The target is a DUF1566 domain-containing protein from Achromobacter.

Target sequence: GGKEFDLIDVEFKDLSSAVTERGEVNGHADWRAPDQEDMMLAYINVPHLFDKDDWYWTNKPYGSCYAWAVDFEGGLVDTWTRRGEFRVRPVRSIIA

Starting nanobody, numbered sequentially along the chain rather than by an antibody scheme: DVQLVESGGGLVQPGGSLRLSCAASGRIDSIYATGWFRQAPGKAREFVVAILRRGNTKDAVSLEGRFTISRDNAKNTVYLQINSLRPEDTAVYYCASALRKPAYSVSNPNNYDYWGQGTLVTVSS

Nothing here is measured: every structure and every effect on binding is a computed prediction.

## Mutant 1: K58Y

K58Y is predicted to fall far short of the template, which at this point is the starting nanobody. In CDR2, K58 forms a salt bridge with target D78, hydrogen-bonds to the backbone of target T79 and lies against target W80. The mutant cannot be placed reliably on the target, so its contacts are unknown. Tyrosine could in principle rest on a tryptophan, but it has no positive charge to offer the aspartate, a likely reason for the loss. K58 stays.

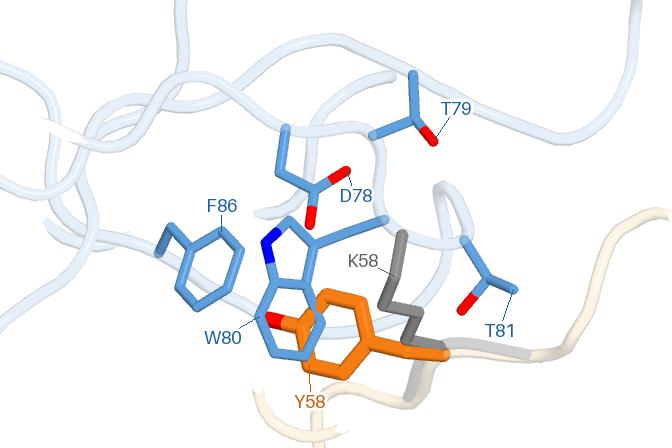
K58Y laid onto the template's pose near target D78, T79 and W80, with the old side chain in gray, the new one in orange and target residues in blue. Each close-up shows one of several predicted models, with close polar atoms joined by dashes; the description keeps to bonds found in a majority of the models.

## Mutant 2: T57R, A98I, P102R

The predicted effect of T57R, A98I and P102R on binding, judged against the template, is about neutral. In CDR2, arginine at 57 gives up the threonine's side-chain hydrogen bond to target T81 but keeps the bonds made by its own backbone. In CDR3, position 98 has no lasting contact with either side chain, and R102 only grazes target E73, which the proline did not reach.

Elsewhere, binder Y32 gains a hydrogen bond to target W55 and binder A103 settles against target E73, while binder D59 loses its hydrogen bond to target Y66. These changes may roughly cancel. The template is unchanged.

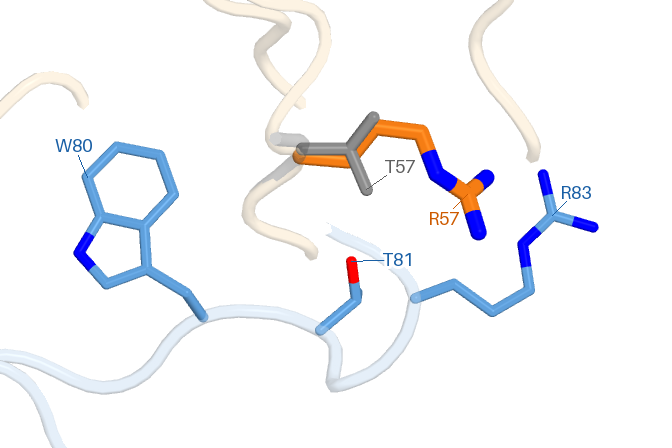
T57R beside target W80, T81 and R83.

## Mutant 3: Y32E, N56M

If Y32E and N56M were made, binding would probably be severely compromised. Y32 in CDR1 only brushes target D53 and W55. N56 in CDR2 is more involved, resting on target W80 and F86 and hydrogen-bonding to the backbone of target E85.

No dependable pose emerges for the mutant. Methionine cannot reproduce the amide's hydrogen bond, and glutamate at 32 would bring a negative charge near target D53. Either could be responsible, and neither is kept.

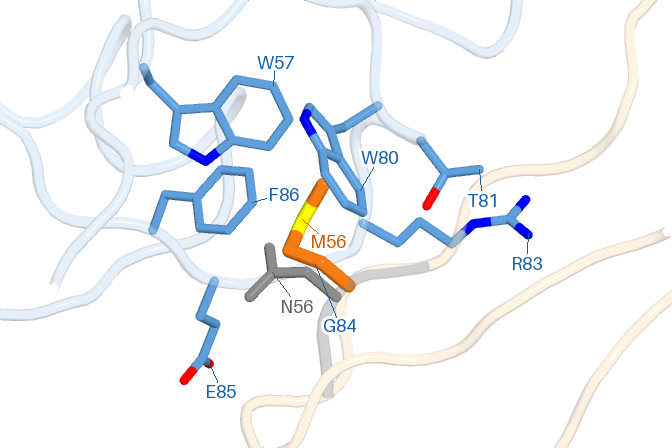
N56M among target W80, E85 and F86.

## Mutant 4: A103L, S105T

A103L with S105T has little effect on predicted binding. Both positions are in CDR3. A103 lightly touches target G74 and L76, whereas the larger leucine leans on target E73. Threonine at 105 skims target L76 and D78 just as serine does. A leucine against a charged side chain probably buries little useful hydrophobic surface. The template stands.

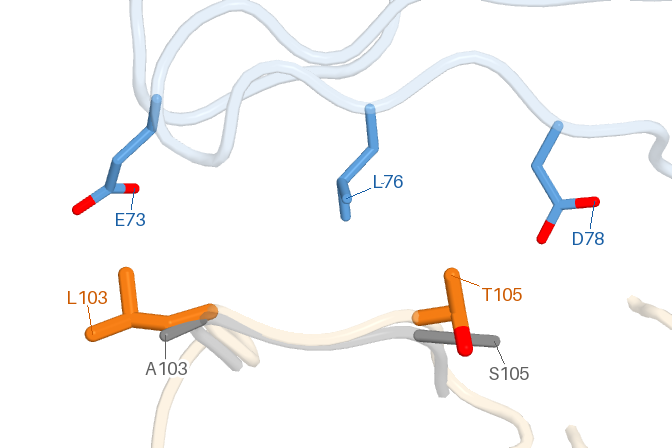
A103L and S105T with target E73, L76 and D78.

## Mutant 5: T57M

The T57M mutant's affinity is estimated to be close to that of the template. Methionine lacks the hydroxyl that bonds to target T81, yet the backbone at 57 still hydrogen-bonds to both the backbone and the side chain of that residue. This single mutation suggests that position 57 works mainly through its main chain and that the hydroxyl is dispensable. T57M is not carried forward.

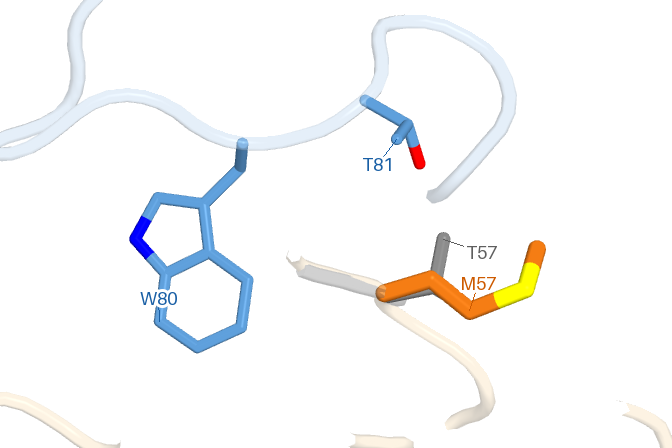
T57M next to target W80 and T81.

## Mutant 6: T57R, P102R, A103G

The set T57R, P102R and A103G is predicted to outperform the template. R57 again keeps the backbone bonds to target T81, and R102 again just reaches target E73. G103 makes light contact with target D71 and E73 as well as G74 and L76, which alanine already touched. Binder R54 gains a hydrogen bond to the backbone of target E85.

Mutant 2 carries the same arginines without a gain, so glycine may help by letting CDR3 settle against the target. That mutant also carries A98I, however, so the credit cannot be assigned. All three mutations enter the new template.

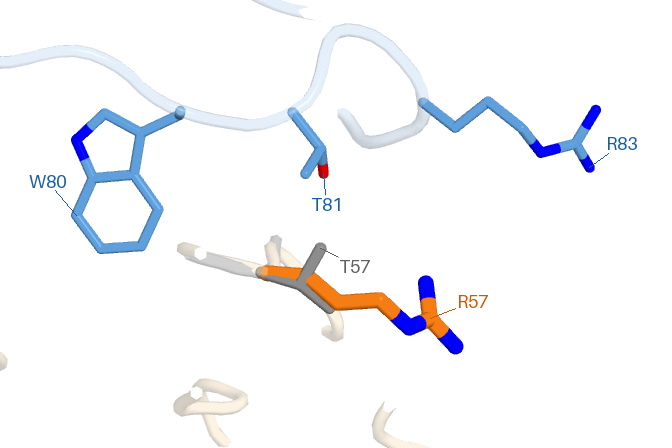
T57R with target W80, T81 and R83.

## Mutant 7: N56V, D59W, R102K

The computed effect of N56V, D59W and R102K, relative to the new template, is a large reduction in binding. The mutant has no trustworthy pose. Valine removes the amide with which N56 bonds to the backbone of target E85. Tryptophan puts a bulky ring in place of D59, a CDR2 residue that touches and hydrogen-bonds to target Y66. R102K conserves the charge at a marginal contact and seems the least likely cause, though the effects are not separated. None is kept.

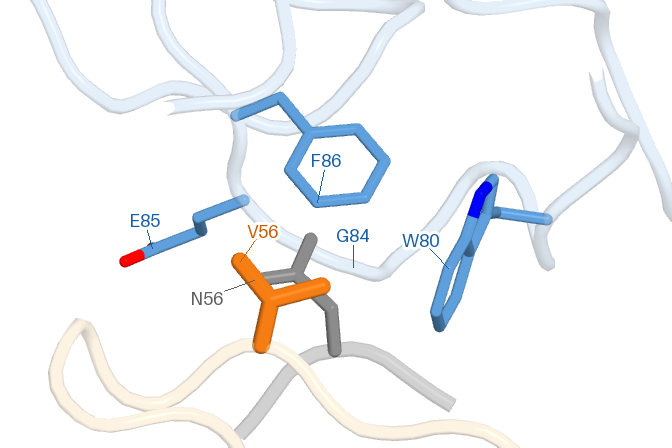
N56V near target W80, E85 and F86.

## Mutant 8: N56Y

If N56Y were made, binding would probably be badly impaired. An aromatic ring might seem a good partner for target W80 and F86, but the mutant yields no convincing complex. The site appears to suit a compact amide that can fit against those rings while bonding to the backbone of target E85. Methionine and valine at 56 also occur in mutants with large predicted losses, although only tyrosine is tested alone. N56 stays.

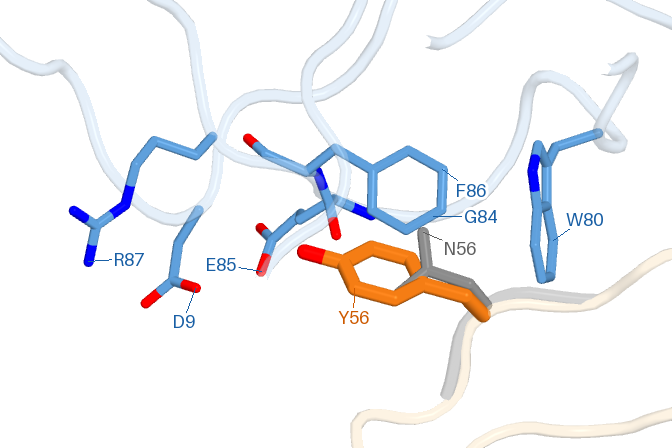
N56Y laid onto the template's pose, with target W80, G84, E85 and F86.

## Mutant 9: K101Q, G103N, Y104F

Together, K101Q, G103N and Y104F greatly weaken predicted binding. In the template, K101 of CDR3 forms salt bridges with target D71 and E73, lies against target D53 and hydrogen-bonds to the backbone of target K52. Glutamine removes the positive charge from this acidic patch. Asparagine adds bulk at 103, and Y104F removes a hydroxyl from a residue that only brushes target L76.

The lost charge is a plausible cause, but the mutations come together and the mutant's placement is too uncertain to interpret. The template is retained.

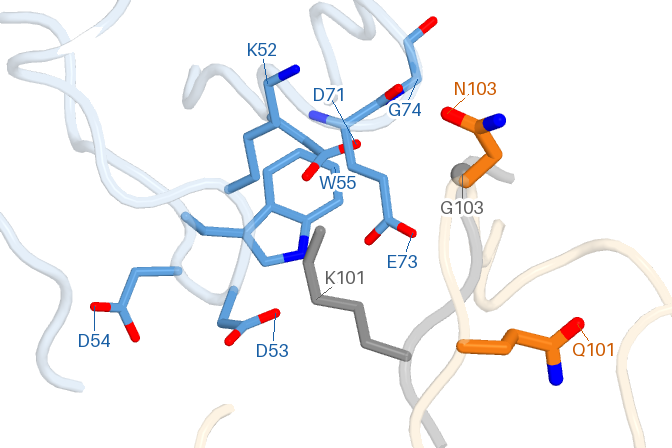
K101Q and G103N laid onto the template's pose, near target K52, D53, D71 and E73.

## Mutant 10: K101R

The K101R mutant's affinity is estimated to be lower than that of the template. The charge is conserved, yet no reliable pose is found. Charge alone therefore seems insufficient here. Lysine's compact ammonium group may fit among target D71, E73 and the K52 backbone in a way that arginine's broad, flat guanidinium cannot. K101 stays.

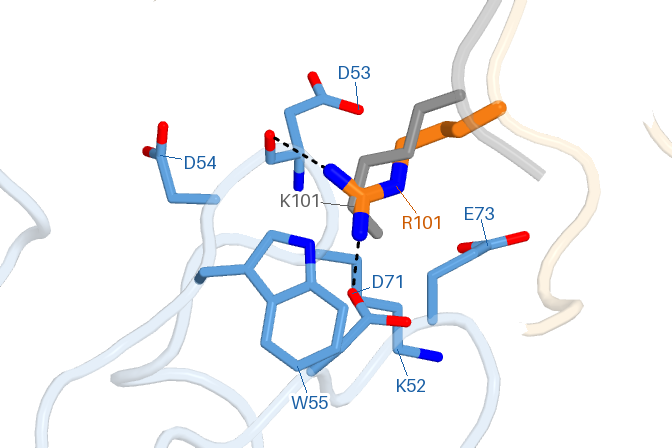
K101R with target K52, D53, D71 and E73.

## Mutant 11: S105F, N110D

The pair S105F and N110D is predicted to surpass the template. In the template, S105 hydrogen-bonds to target D78. Phenylalanine trades that bond for close contact with target L76 and D78, and covering the exposed leucine with a ring could be worth more than a surface hydrogen bond. Position 110, also in CDR3, makes no persistent contact before or after. The contacts point to F105, but an indirect effect of D110 cannot be excluded. Both join the template.

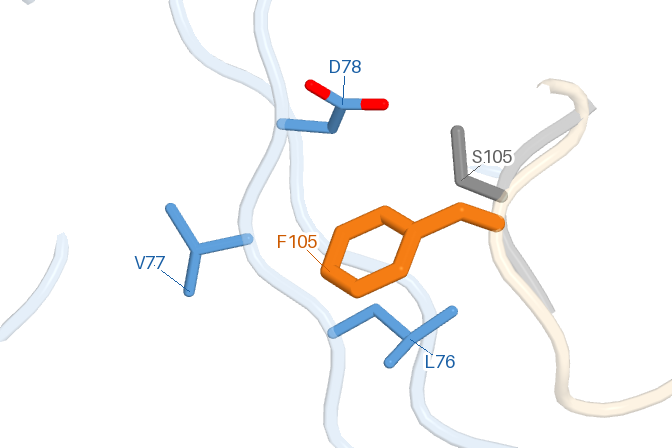
S105F beside target L76, V77 and D78.

## Mutant 12: L52N, R54S, G103S

The predicted effect of L52N, R54S and G103S on binding is a steep drop from the template. In CDR2, L52 rests on target W80 and F86, whereas asparagine keeps only W80. R54 forms salt bridges with target D9 and D54 and bonds to the E85 backbone, while serine merely grazes target D53 and D54. S103 gains contact with target V77, including a hydrogen bond to its backbone.

The whole pose shifts. Binder Y32 and K58 find new contacts, but binder R57 loses a bond to target T81 and binder D59 loses its bond to target Y66. The gains apparently cannot make up for the disrupted CDR2 contacts, and nothing is kept.

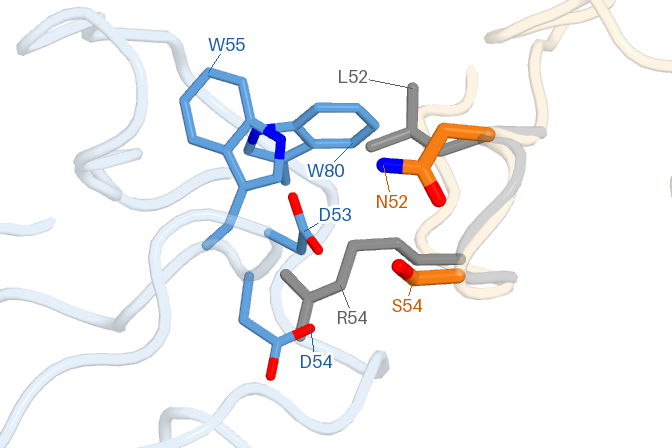
R54S and L52N with the template laid onto the new pose, near target D53, D54, W55 and W80.

## Mutant 13: R54A, G103D

If R54A and G103D were made, binding would probably suffer heavily. Alanine cannot form the salt bridges that R54 makes with target D9 and D54, and aspartate at 103 would sit near target D71 and E73. Both mutations make the binder more negative opposite acidic surfaces, which may explain why no credible pose is found. Their shares are unknown, and the template stands.

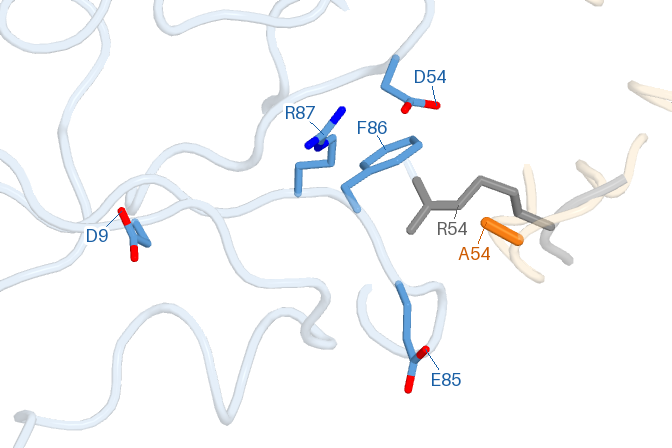
R54A near target D9, D54, E85 and F86.

## Mutant 14: R102P, F105S

R102P with F105S sharply weakens predicted binding. Both restore starting residues. Proline gives up the slight contact with target E73, and serine recovers its hydrogen bond to target D78 but leaves target L76 uncovered. Since D110 is still present, the result supports a role for F105, R102 or both. They remain in the template.

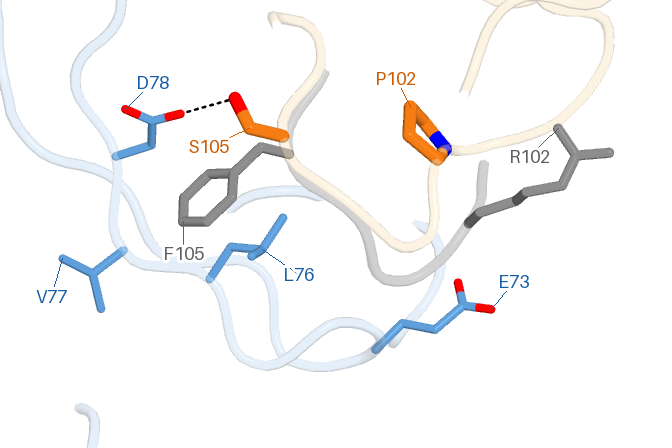
F105S and R102P with target E73, L76 and D78.

## Mutant 15: L52G, D59E, F105L

With L52G, D59E and F105L, affinity is estimated to be far below that of the template. Glycine at 52 loses the contact with target W80 and F86 entirely. E59 only brushes target Y66 and T81, without the aspartate's hydrogen bond to Y66. L105 touches target D78 but no longer rests on L76, and binder R54 loses its bond to the target E85 backbone. With contacts eroded in several places, no single mutation can be blamed. The set is dropped.

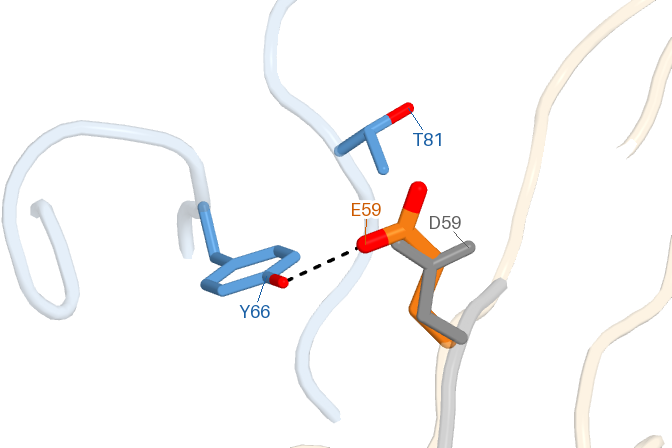
D59E near target Y66 and T81.

## Mutant 16: D59E

D59E by itself is predicted to outperform the template. Here glutamate keeps the hydrogen bond and the packing with target Y66, and also reaches target T81. The extra methylene seems to add contact while preserving the polar interaction. The loss in mutant 15 therefore probably comes from L52G, F105L or both, which may also have kept E59 from engaging. E59 enters the template.

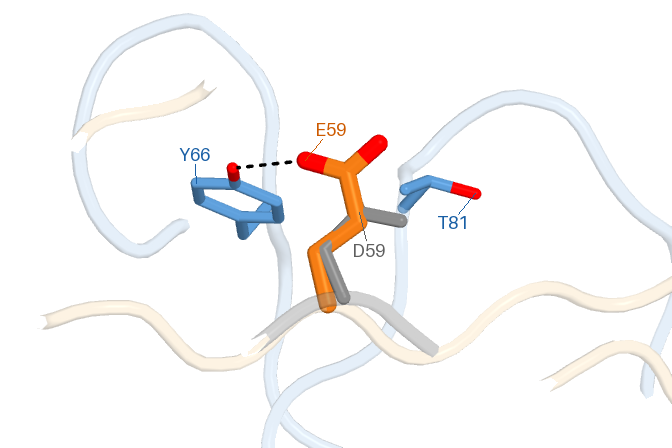
D59E with target Y66 and T81.

## Mutant 17: R57T, R102P, F105L

The computed effect of R57T, R102P and F105L on binding, judged against the template, is a reduction. T57 regains its side-chain hydrogen bond to target T81 in place of the arginine's packing there. P102 loses touch with target E73, while L105 this time contacts both target L76 and D78.

Binder V61 gains contact with target Y66, but binder R54 loses its salt bridge to target D9 and its bond to the E85 backbone, and binder E59 slips off target T81. These indirect losses may account for the decline. The template is kept.

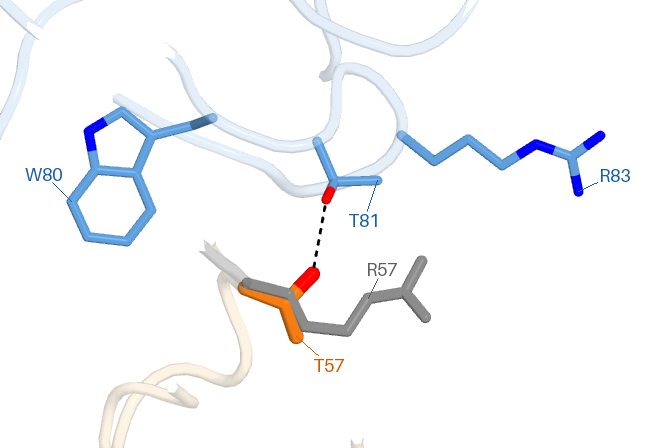
R57T beside target W80, T81 and R83.

## Mutant 18: R102L, F105T

If R102L and F105T were made, binding would probably be much poorer, and the mutant cannot be positioned with any certainty. Leucine removes the positive charge near target E73, and threonine is likely too small to cover target L76 as phenylalanine does. As in mutants 14 and 17, positions 102 and 105 change together, so their contributions remain entangled. Neither mutation is kept.

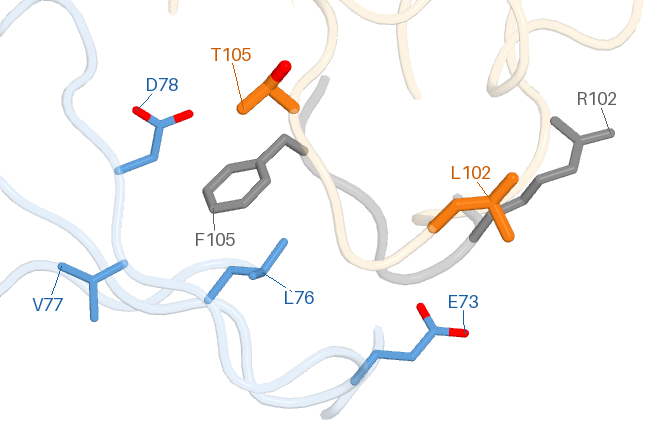
F105T and R102L near target E73, L76 and D78.

## Final design

The best design overall is mutant 16, which carries T57R, D59E, P102R, A103G, S105F and N110D. It is predicted to bind far better than the starting nanobody, with moderate confidence in the modelled interface.

Final sequence: DVQLVESGGGLVQPGGSLRLSCAASGRIDSIYATGWFRQAPGKAREFVVAILRRGNRKEAVSLEGRFTISRDNAKNTVYLQINSLRPEDTAVYYCASALRKRGYFVSNPDNYDYWGQGTLVTVSS

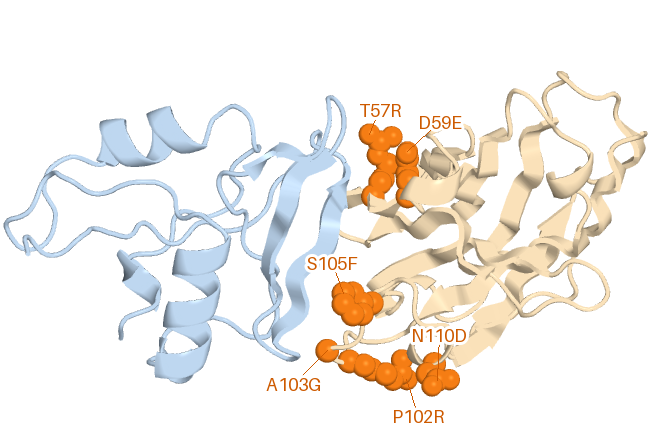
The whole final complex, with the target in pale blue, the binder in pale orange and the side chains that differ from the start as orange spheres.

## What the target wants

The predictions favor a binder whose CDR2 follows the target strand from D78 to T81 and gathers around target W80. They favor lysine at binder position 58 for the salt bridge with target D78, and a compact asparagine at 56 for the E85 backbone. Glutamate at 59 does better than aspartate, reaching both target Y66 and T81. Position 57 binds mainly through its backbone and tolerates threonine, methionine or arginine. Leucine at 52 against target W80 and arginine at 54 facing target D9 also look important, though neither is changed alone.

In CDR3, the predictions favor lysine specifically at 101, paired with target D71 and E73. With less certainty, they favor arginine at 102, glycine at 103 and phenylalanine at 105 over target L76. Binder V106 adds contact with target W80 but is never varied.

The clearest things to avoid are tyrosine at 56 or 58 and arginine at 101. Removing positive charge or adding negative charge opposite the target's acidic patches, and shrinking the hydrophobic side chains at 52 and 105, also accompany predicted losses, though always alongside other mutations.